The binder covers a largely helical surface of its target, an anti-sigma factor antagonist from Pseudomonadota. All structures and binding effects here are computed, not measured in a laboratory.

Target sequence: MSVSIHTQTQGQIAKIKLKGRFNFSAHREFRDAYTSALTDAQVKSFEIDMQDVDYIDSSALGMLLLLKERADAERKEIQIVRCSPVVLDVFKVANFKNLFKIS

Starting binder, a nanobody: QVQLVESGGRLVQTGGSLRLSCAASGDVSRIELMGWFRQAPGKEREFVAAIIWSRGRTYYADSVAGRFTISRDNAKNTVALQMNSLKPEDTAIYYCAAWAEPTPTGESEYWGQGTQVTVSS

Predicted starting complex, target first:
């Protein structure tokens, strides 16, 4: 099963909630989910909610780096929240805490 | 399919410099991002550097920022990692990786076999 992606803008925050298996098969859906918010002048940051992500792999790291590049070009911040221990282990392996605000 | 071949790893003294190369072949038009990861003995694989293929923007781990430079040669589909001011803690197997537009079967991530870098004190 592919990842389910739900988006919602609250104030200045574009919230993207992921559910299921976040791997590179979700590449287009993830890009589509954040694209309009990238150019929305009212949006200042992204919140990527991973509470319901039960699988993430190194292929998903590229998707996050691409979002990082595009958000930086628009001067928008990214926060990744509610990571499970499994997801945190992947981010530790990739040393991503130096690139993203993870809580 | 994309194939990645690293080269250039060797023994070098502390303070020295080394340049790694990664040649991509196959469906290279699908590549969106390339990068380098490394794995030191007894440690987990960690991110080193990445370059966005379309715009050339680069990202670096804090431990290597200012010392390493990632670059690309689009005509040859090659990514290089210039490593300056090397320290013993940079000793690791260095892996080239690429992330590409997924195929219909979902294939999107590719890794090389690795090249050993050893920095002597």
């Amino acid at each position: 099963m592919s990842v389910s992606i739900h988006t919602q803008t609250q104030g200045q925050i574009a919230k993207i909630k992921l559910k299921g298996r976040f791997n590179f098969s979700a590449h287009r859906e993830f890009r589509d989910a954040y694209t309009s918010a990238l150019t929305d002048a009212q949006v200042k940051s992204f919140e990527i909610d991973m509470q319901d992500v039960d699988y993430i792999d190194s292929s998903a790291l590229g998707m996050l780096l691409l979002l990082k590049e595009r958000a930086d070009a628009e001067r928008k911040e990214i926060q990744i929240v509610r990571c499970s221990p499994v997801v945190l282990d992947v981010f530790k392996v990739a040393n991503f805490k130096n690139l993203f605000k993870i809580s | 399919q994309v194939q990645l071949v690293e080269s250039g790893g060797r023994l070098v003294q502390t303070g020295g410099s080394l340049r790694l190369s990664c040649a991509a072949s196959g469906d290279v038009s699908r590549i969106e991002l390339m990068g380098w990861f490394r794995q030191a003995p007894g440690k987990e694989r960690e991110f080193v550097a990445a370059i966005i293929w379309s715009r050339g923007r680069t990202y670096y781990a804090d431990s290597v920022a200012g010392r390493f430079t990632i670059s690309r040669d689009n005509a040859k589909n090659t990514v290089a990692l210039q490593m300056n001011s090397l320290k013993p803690e940079d000793t690791a197997i260095y892996y080239c990786a690429a992330w590409a537009e997924p195929t219909p079967t979902g294939e999107s991530e590719y890794w090389g076999q690795g090249t050993q870098v050893t920095v002597s004190s």

Numbering runs sequentially along each chain, not by an antibody scheme. Every replacement is in the binder, and each step modifies the reference, the best design so far. The first reference is the starting nanobody, which has no reliably modelled binding position.

## Step 1: Glu109

Is the Glu109→Ser variant, altered in CDR3, worse at binding than the reference?

Prediction: No, it's better, and becomes the reference. The binder now settles into place, with Ser109 grazing the target's Phe24 and Ser59. Such light contact explains little, though removing a charge beside an aromatic ring may help.

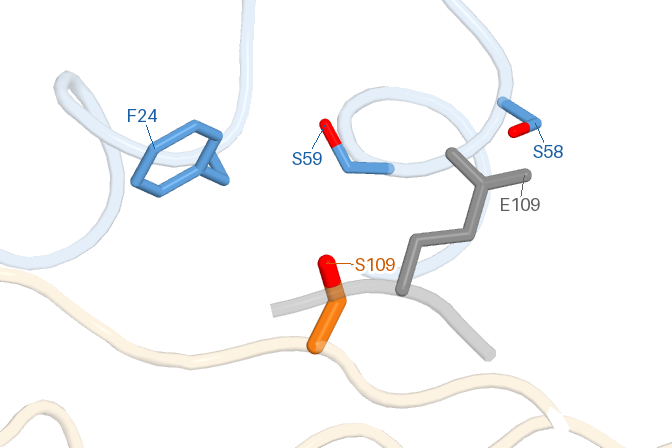
Glu109→Ser near Phe24, Ser58 and Ser59, with the old side chain gray, the new one orange and target residues blue. Dashes in these pictures mark polar contacts in a single prediction; some don't hold up in repeat predictions, and the text doesn't count them.

## Step 2: Pro102

Does Pro102→Ile, in CDR3, weaken the interaction?

Prediction: Yes, it weakens it. Proline rests against the target's His27 and Arg28, and its backbone hydrogen-bonds to Arg28. With isoleucine, placement becomes uncertain, perhaps because the loop needs proline's rigidity.

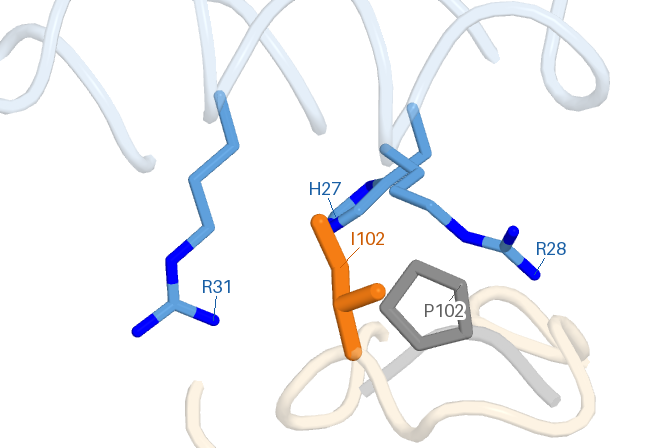
Pro102→Ile beside the target's His27, Arg28 and Arg31.

## Step 3: Glu32

With Glu32→Gly in CDR1, does the binder hold on as well as before?

Prediction: No, far less well. Glutamate forms salt bridges with the target's Arg31 and Arg70 and leans on its Leu66. Glycine has no side chain to do either, which probably explains why no dependable binding position remains.

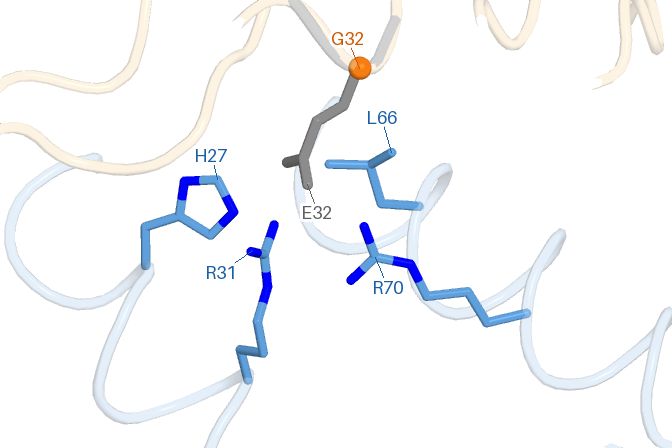
Glu32→Gly, overlaid on the earlier pose, with the target's Arg31, Leu66 and Arg70.

## Step 4: Glu32 and Ala100

Is the variant with Glu32→Arg and, in CDR3, Ala100→Val a poorer binder?

Prediction: Yes, it is poorer, and its placement is unclear. Ala100 only brushes the target's His27, whereas Glu32 pairs with two target arginines. Putting a positive charge between them is the likelier problem, although the replacements are not tested separately.

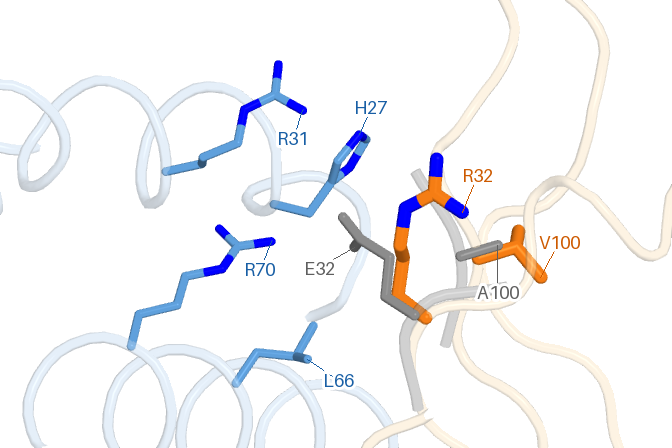
Glu32→Arg and Ala100→Val, with the target's His27, Arg31 and Arg70.

## Step 5: Tyr59

Does Tyr59→Ser, in CDR2, loosen the interaction?

Prediction: Yes, greatly. Tyrosine lies against the target's Lys68, Glu69 and Leu99 and hydrogen-bonds to its Asp72. Serine keeps a hydroxyl but presumably lacks the reach and broad ring surface, and the complex is no longer reliably modelled.

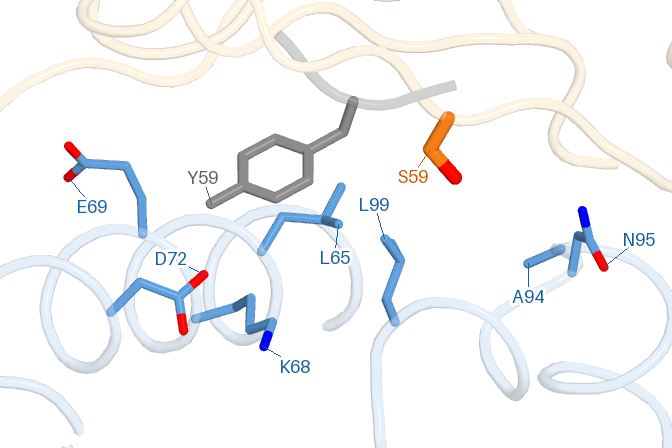
Tyr59→Ser among the target's Lys68, Glu69, Asp72 and Leu99.

## Step 6: Glu107 and Ser109

With Glu107→Pro and Ser109→Phe in CDR3, does the binder keep its grip?

Prediction: Yes, and it grips better, so both are carried forward. Phe109 sits snugly against the target's Phe24 and Ser59, which serine only skims. Pro107 makes no lasting contact, giving up glutamate's faint touch on Phe24. Aromatic packing is a plausible cause, but proline may also help by stiffening the loop.

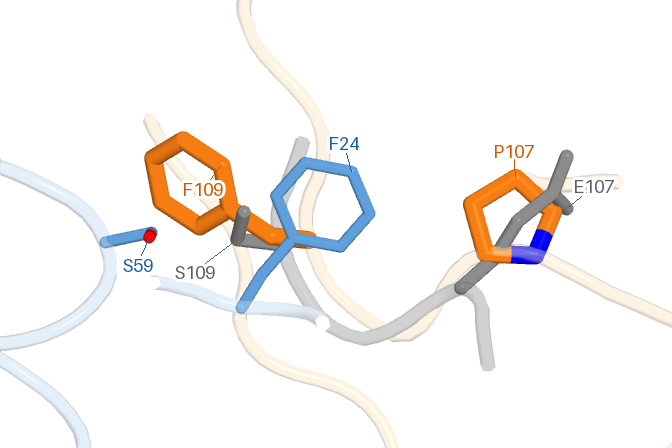
Ser109→Phe and Glu107→Pro near the target's Phe24 and Ser59.

## Step 7: Arg57 and Trp99

Is binding worse with Arg57→Tyr in CDR2 and Trp99→Asn in CDR3?

Prediction: Yes, far worse, with no trustworthy binding position. Arg57 lies along the target's Glu69 and forms a salt bridge with Asp72, while Trp99 covers the target's Gly62 and hydrogen-bonds to the Ser59 backbone. Losing either the charge or the large ring could be responsible.

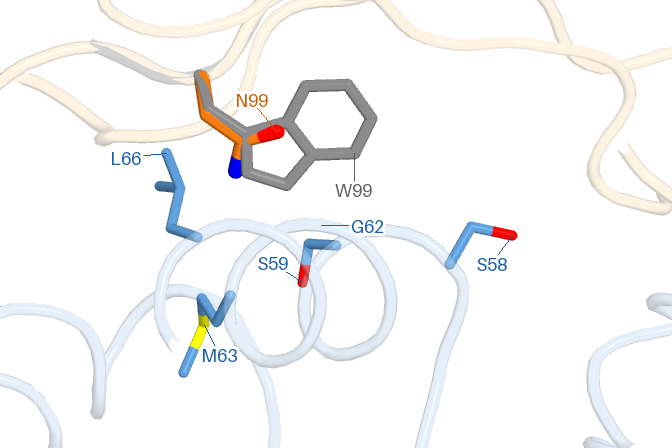
Trp99→Asn, overlaid on the earlier pose, with the target's Ser59, Gly62 and Met63.

## Step 8: Pro102 and Pro104

Do Pro102→Ile and Pro104→Arg, both in CDR3, weaken the interaction?

Prediction: Yes, they weaken it. Ile102 keeps proline's contacts with the target's His27 and Arg28, but Arg104 loses a glancing touch on Arg28. The binder's Ser108 also loses its hydrogen bond to the target's Phe24 backbone, suggesting that the loop shifts without these prolines.

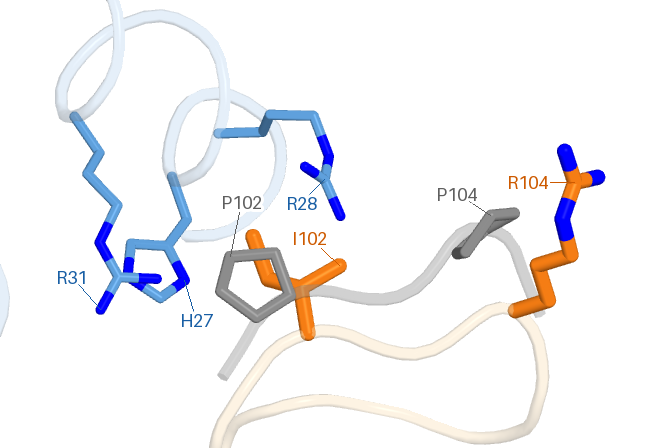
Pro102→Ile and Pro104→Arg beside the target's His27 and Arg28.

## Step 9: Pro102

Does the Pro102→Thr variant still hold the target as well?

Prediction: No, less well. Threonine hardly reaches the target's His27 and Arg28. Contacts elsewhere are traded: the binder's Glu101 gains a salt bridge to Arg31, while its Phe47 leaves the target's Phe96. As with isoleucine, proline's shape seems hard to replace.

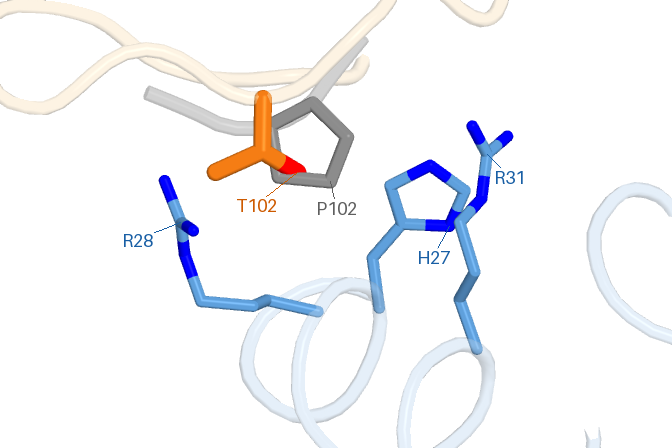
Pro102→Thr with the target's His27, Arg28 and Arg31.

## Step 10: Trp99 and Ser108

Is the variant with Trp99→His and Ser108→Met, both in CDR3, a worse binder?

Prediction: Yes, much worse. His99 preserves tryptophan's contacts and also reaches the target's Leu66. Met108 presses against the target's Phe24, His27 and Met63, but loses serine's hydrogen bonds to His27 and the Phe24 backbone. The binder's Leu33 and Phe47 lose packing too, so the bulkier methionine may unseat the interface, though histidine could share the blame.

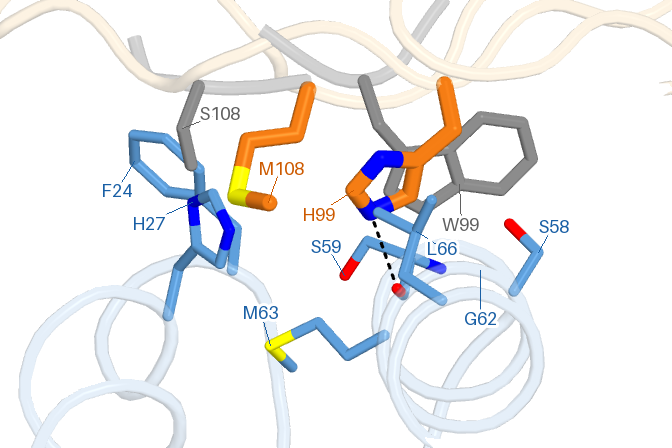
Trp99→His and Ser108→Met near the target's Phe24, His27, Gly62 and Met63.

## Step 11: Ala100

Does Ala100→Leu, in CDR3, weaken the interaction?

Prediction: No, the interaction tightens, and this becomes the reference. Leucine, like alanine, only grazes the target's His27, so direct contact does not explain the gain. The effect may be indirect: amid mixed changes elsewhere, the binder's Pro102 now also meets the target's Arg31.

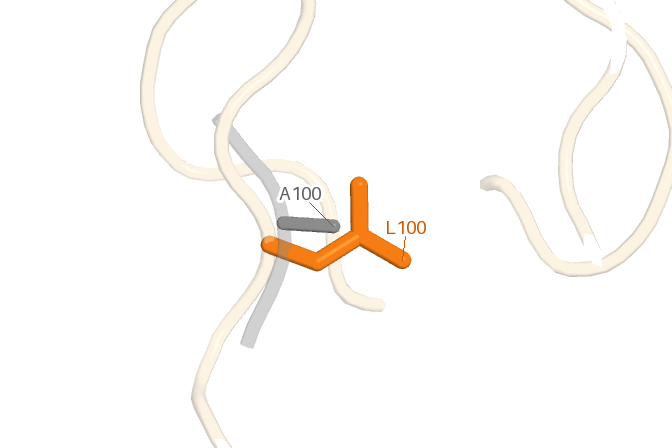
Ala100→Leu, with no target residue close enough to be drawn.

## Step 12: Arg55 and Pro102

With Arg55→Ser in CDR2 and Pro102→Gln in CDR3, does the binder hold on as well?

Prediction: No, far less well. The salt bridge from Arg55 to the target's Glu69 becomes a hydrogen bond, probably a weaker link. Gln102 stays against the target's His27 and Arg28, bonding to the Arg28 backbone, but misses Arg31. The binder's Ser108 also lets go of His27. Either replacement could be costly.

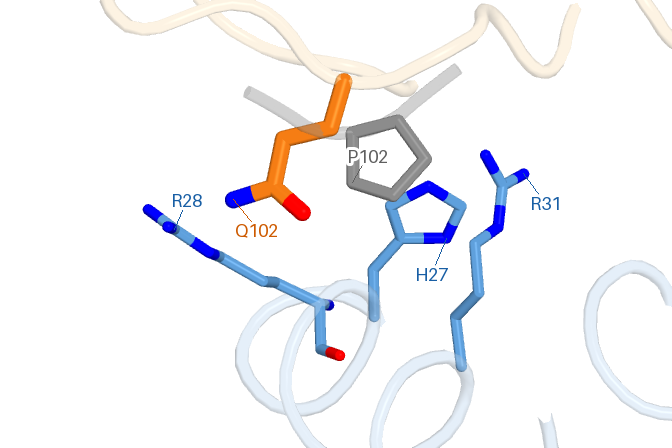
Pro102→Gln beside the target's His27, Arg28 and Arg31.

## Step 13: Trp99 and Thr103

Is binding worse with Trp99→Leu and Thr103→Ile in CDR3?

Prediction: No, it's better, and both enter the reference. Leu99 gives up tryptophan's contacts with the target's Ser59, keeps Gly62 and adds His27 and Met63. Ile103, like threonine, just brushes the target's Arg28, while the binder's Glu32 gains a hydrogen bond to His27. A compact nonpolar residue may suit the patch around Gly62 and Met63, though its contribution is not isolated.

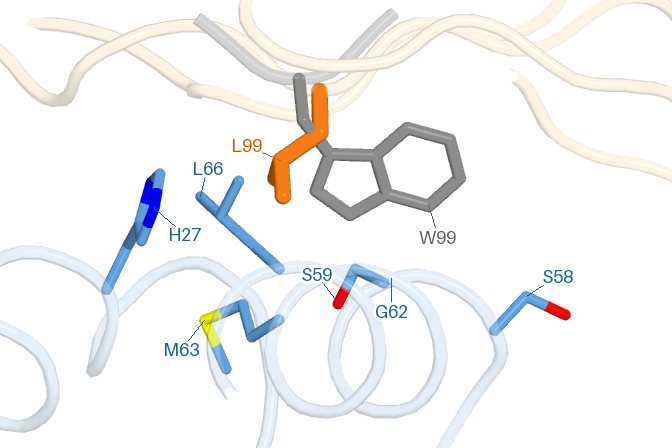
Trp99→Leu near the target's His27, Gly62 and Met63.

## Step 14: Tyr59

Does Tyr59→Arg, in CDR2, weaken the interaction?

Prediction: Yes, severely. Arginine forms salt bridges with the target's Glu69 and Asp72 and still meets Leu65, but abandons tyrosine's packing against Lys68, Glu69 and Leu99. The binder's framework also loses hydrogen bonds to the target's Ala94 and Asn95. Together with the serine result, this suggests the ring matters more than charge pairing.

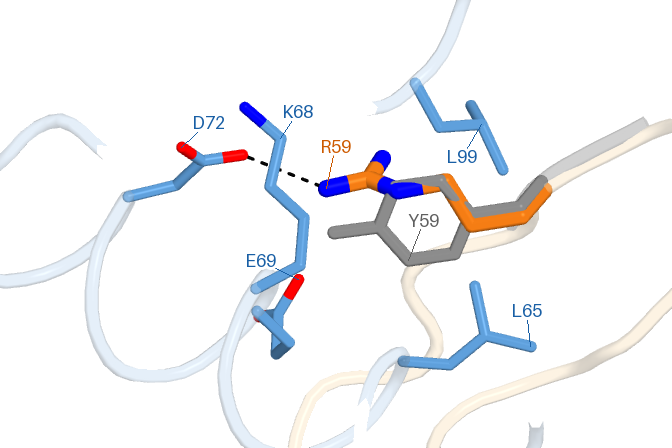
Tyr59→Arg among the target's Leu65, Lys68, Glu69, Asp72 and Leu99.

## Step 15: Ile52

Does the Ile52→Phe variant, altered in CDR2, keep its hold?

Prediction: No, it holds far less well. Phenylalanine retains isoleucine's contacts with the target's Leu66 and Glu69 and adds Leu65. However, framework contacts with the target's Val93 and Ala94 disappear, including the backbone hydrogen bond from Phe47. The larger ring may prop the surfaces apart.

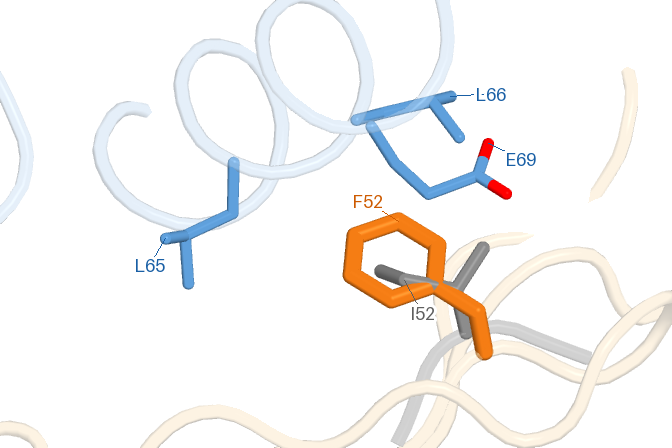
Ile52→Phe against the target's Leu65, Leu66 and Glu69.

## Step 16: Ile103

Is the Ile103→Ser variant, altered in CDR3, worse at binding?

Prediction: No, they're comparable, and the reference keeps isoleucine. Both residues scarcely meet the target's Arg28. This tolerance suggests that Leu99 supplies most of the gain in step 13.

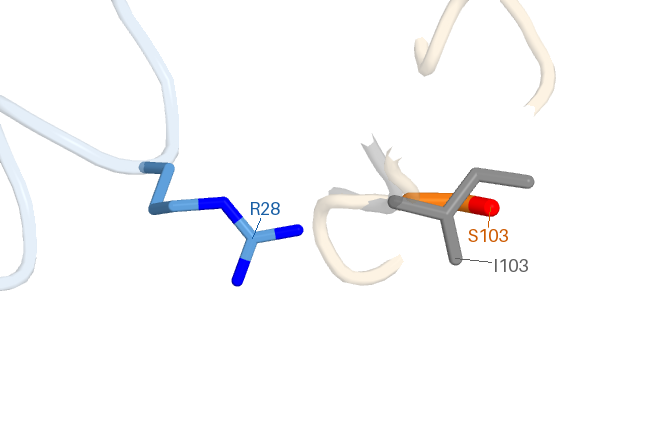
Ile103→Ser near the target's Arg28.

## What does this target want from a binder?

The best design comes from step 13 and carries Trp99→Leu, Ala100→Leu, Thr103→Ile, Glu107→Pro and Glu109→Phe. It is predicted to bind far better than the start, with a confidently modelled interface.

Final sequence: QVQLVESGGRLVQTGGSLRLSCAASGDVSRIELMGWFRQAPGKEREFVAAIIWSRGRTYYADSVAGRFTISRDNAKNTVALQMNSLKPEDTAIYYCAALLEPIPTGPSFYWGQGTQVTVSS

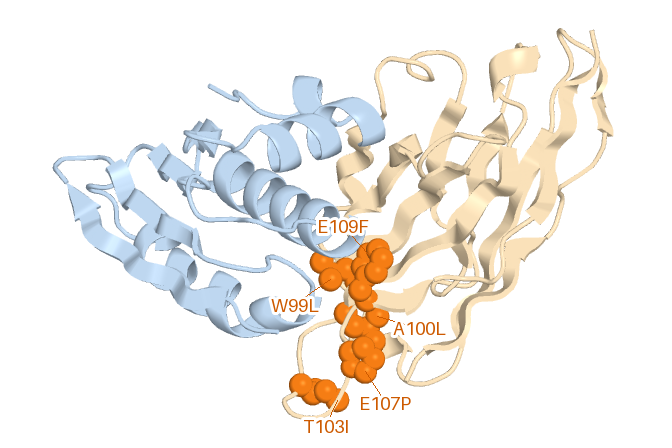
The final complex, with the target pale blue, the binder pale orange and side chains that differ from the start as orange spheres.

The predictions favor well-fitted nonpolar side chains on the binder: Phe109 against the target's Phe24, Leu99 over Gly62 and Met63, Ile52 against Leu66, and the Tyr59 ring across Leu65, Lys68 and Glu69. They also favor an acidic residue at binder position 32, facing the target's Arg31 and Arg70, and proline at 102, against His27 and Arg28. Leu100 seems to help indirectly, while position 103 looks tolerant.

The binder's Arg55 and Arg57, facing the target's Glu69, and its small, hydrogen-bonding Ser108 appear worth keeping, though each is only replaced alongside another residue.

The predictions argue against removing the negative charge at 32, the ring at 59 or the proline at 102, and against extra bulk at 52. New local contacts appear to be a poor trade when they cost the framework its hold on the target around Ala94 and Asn95.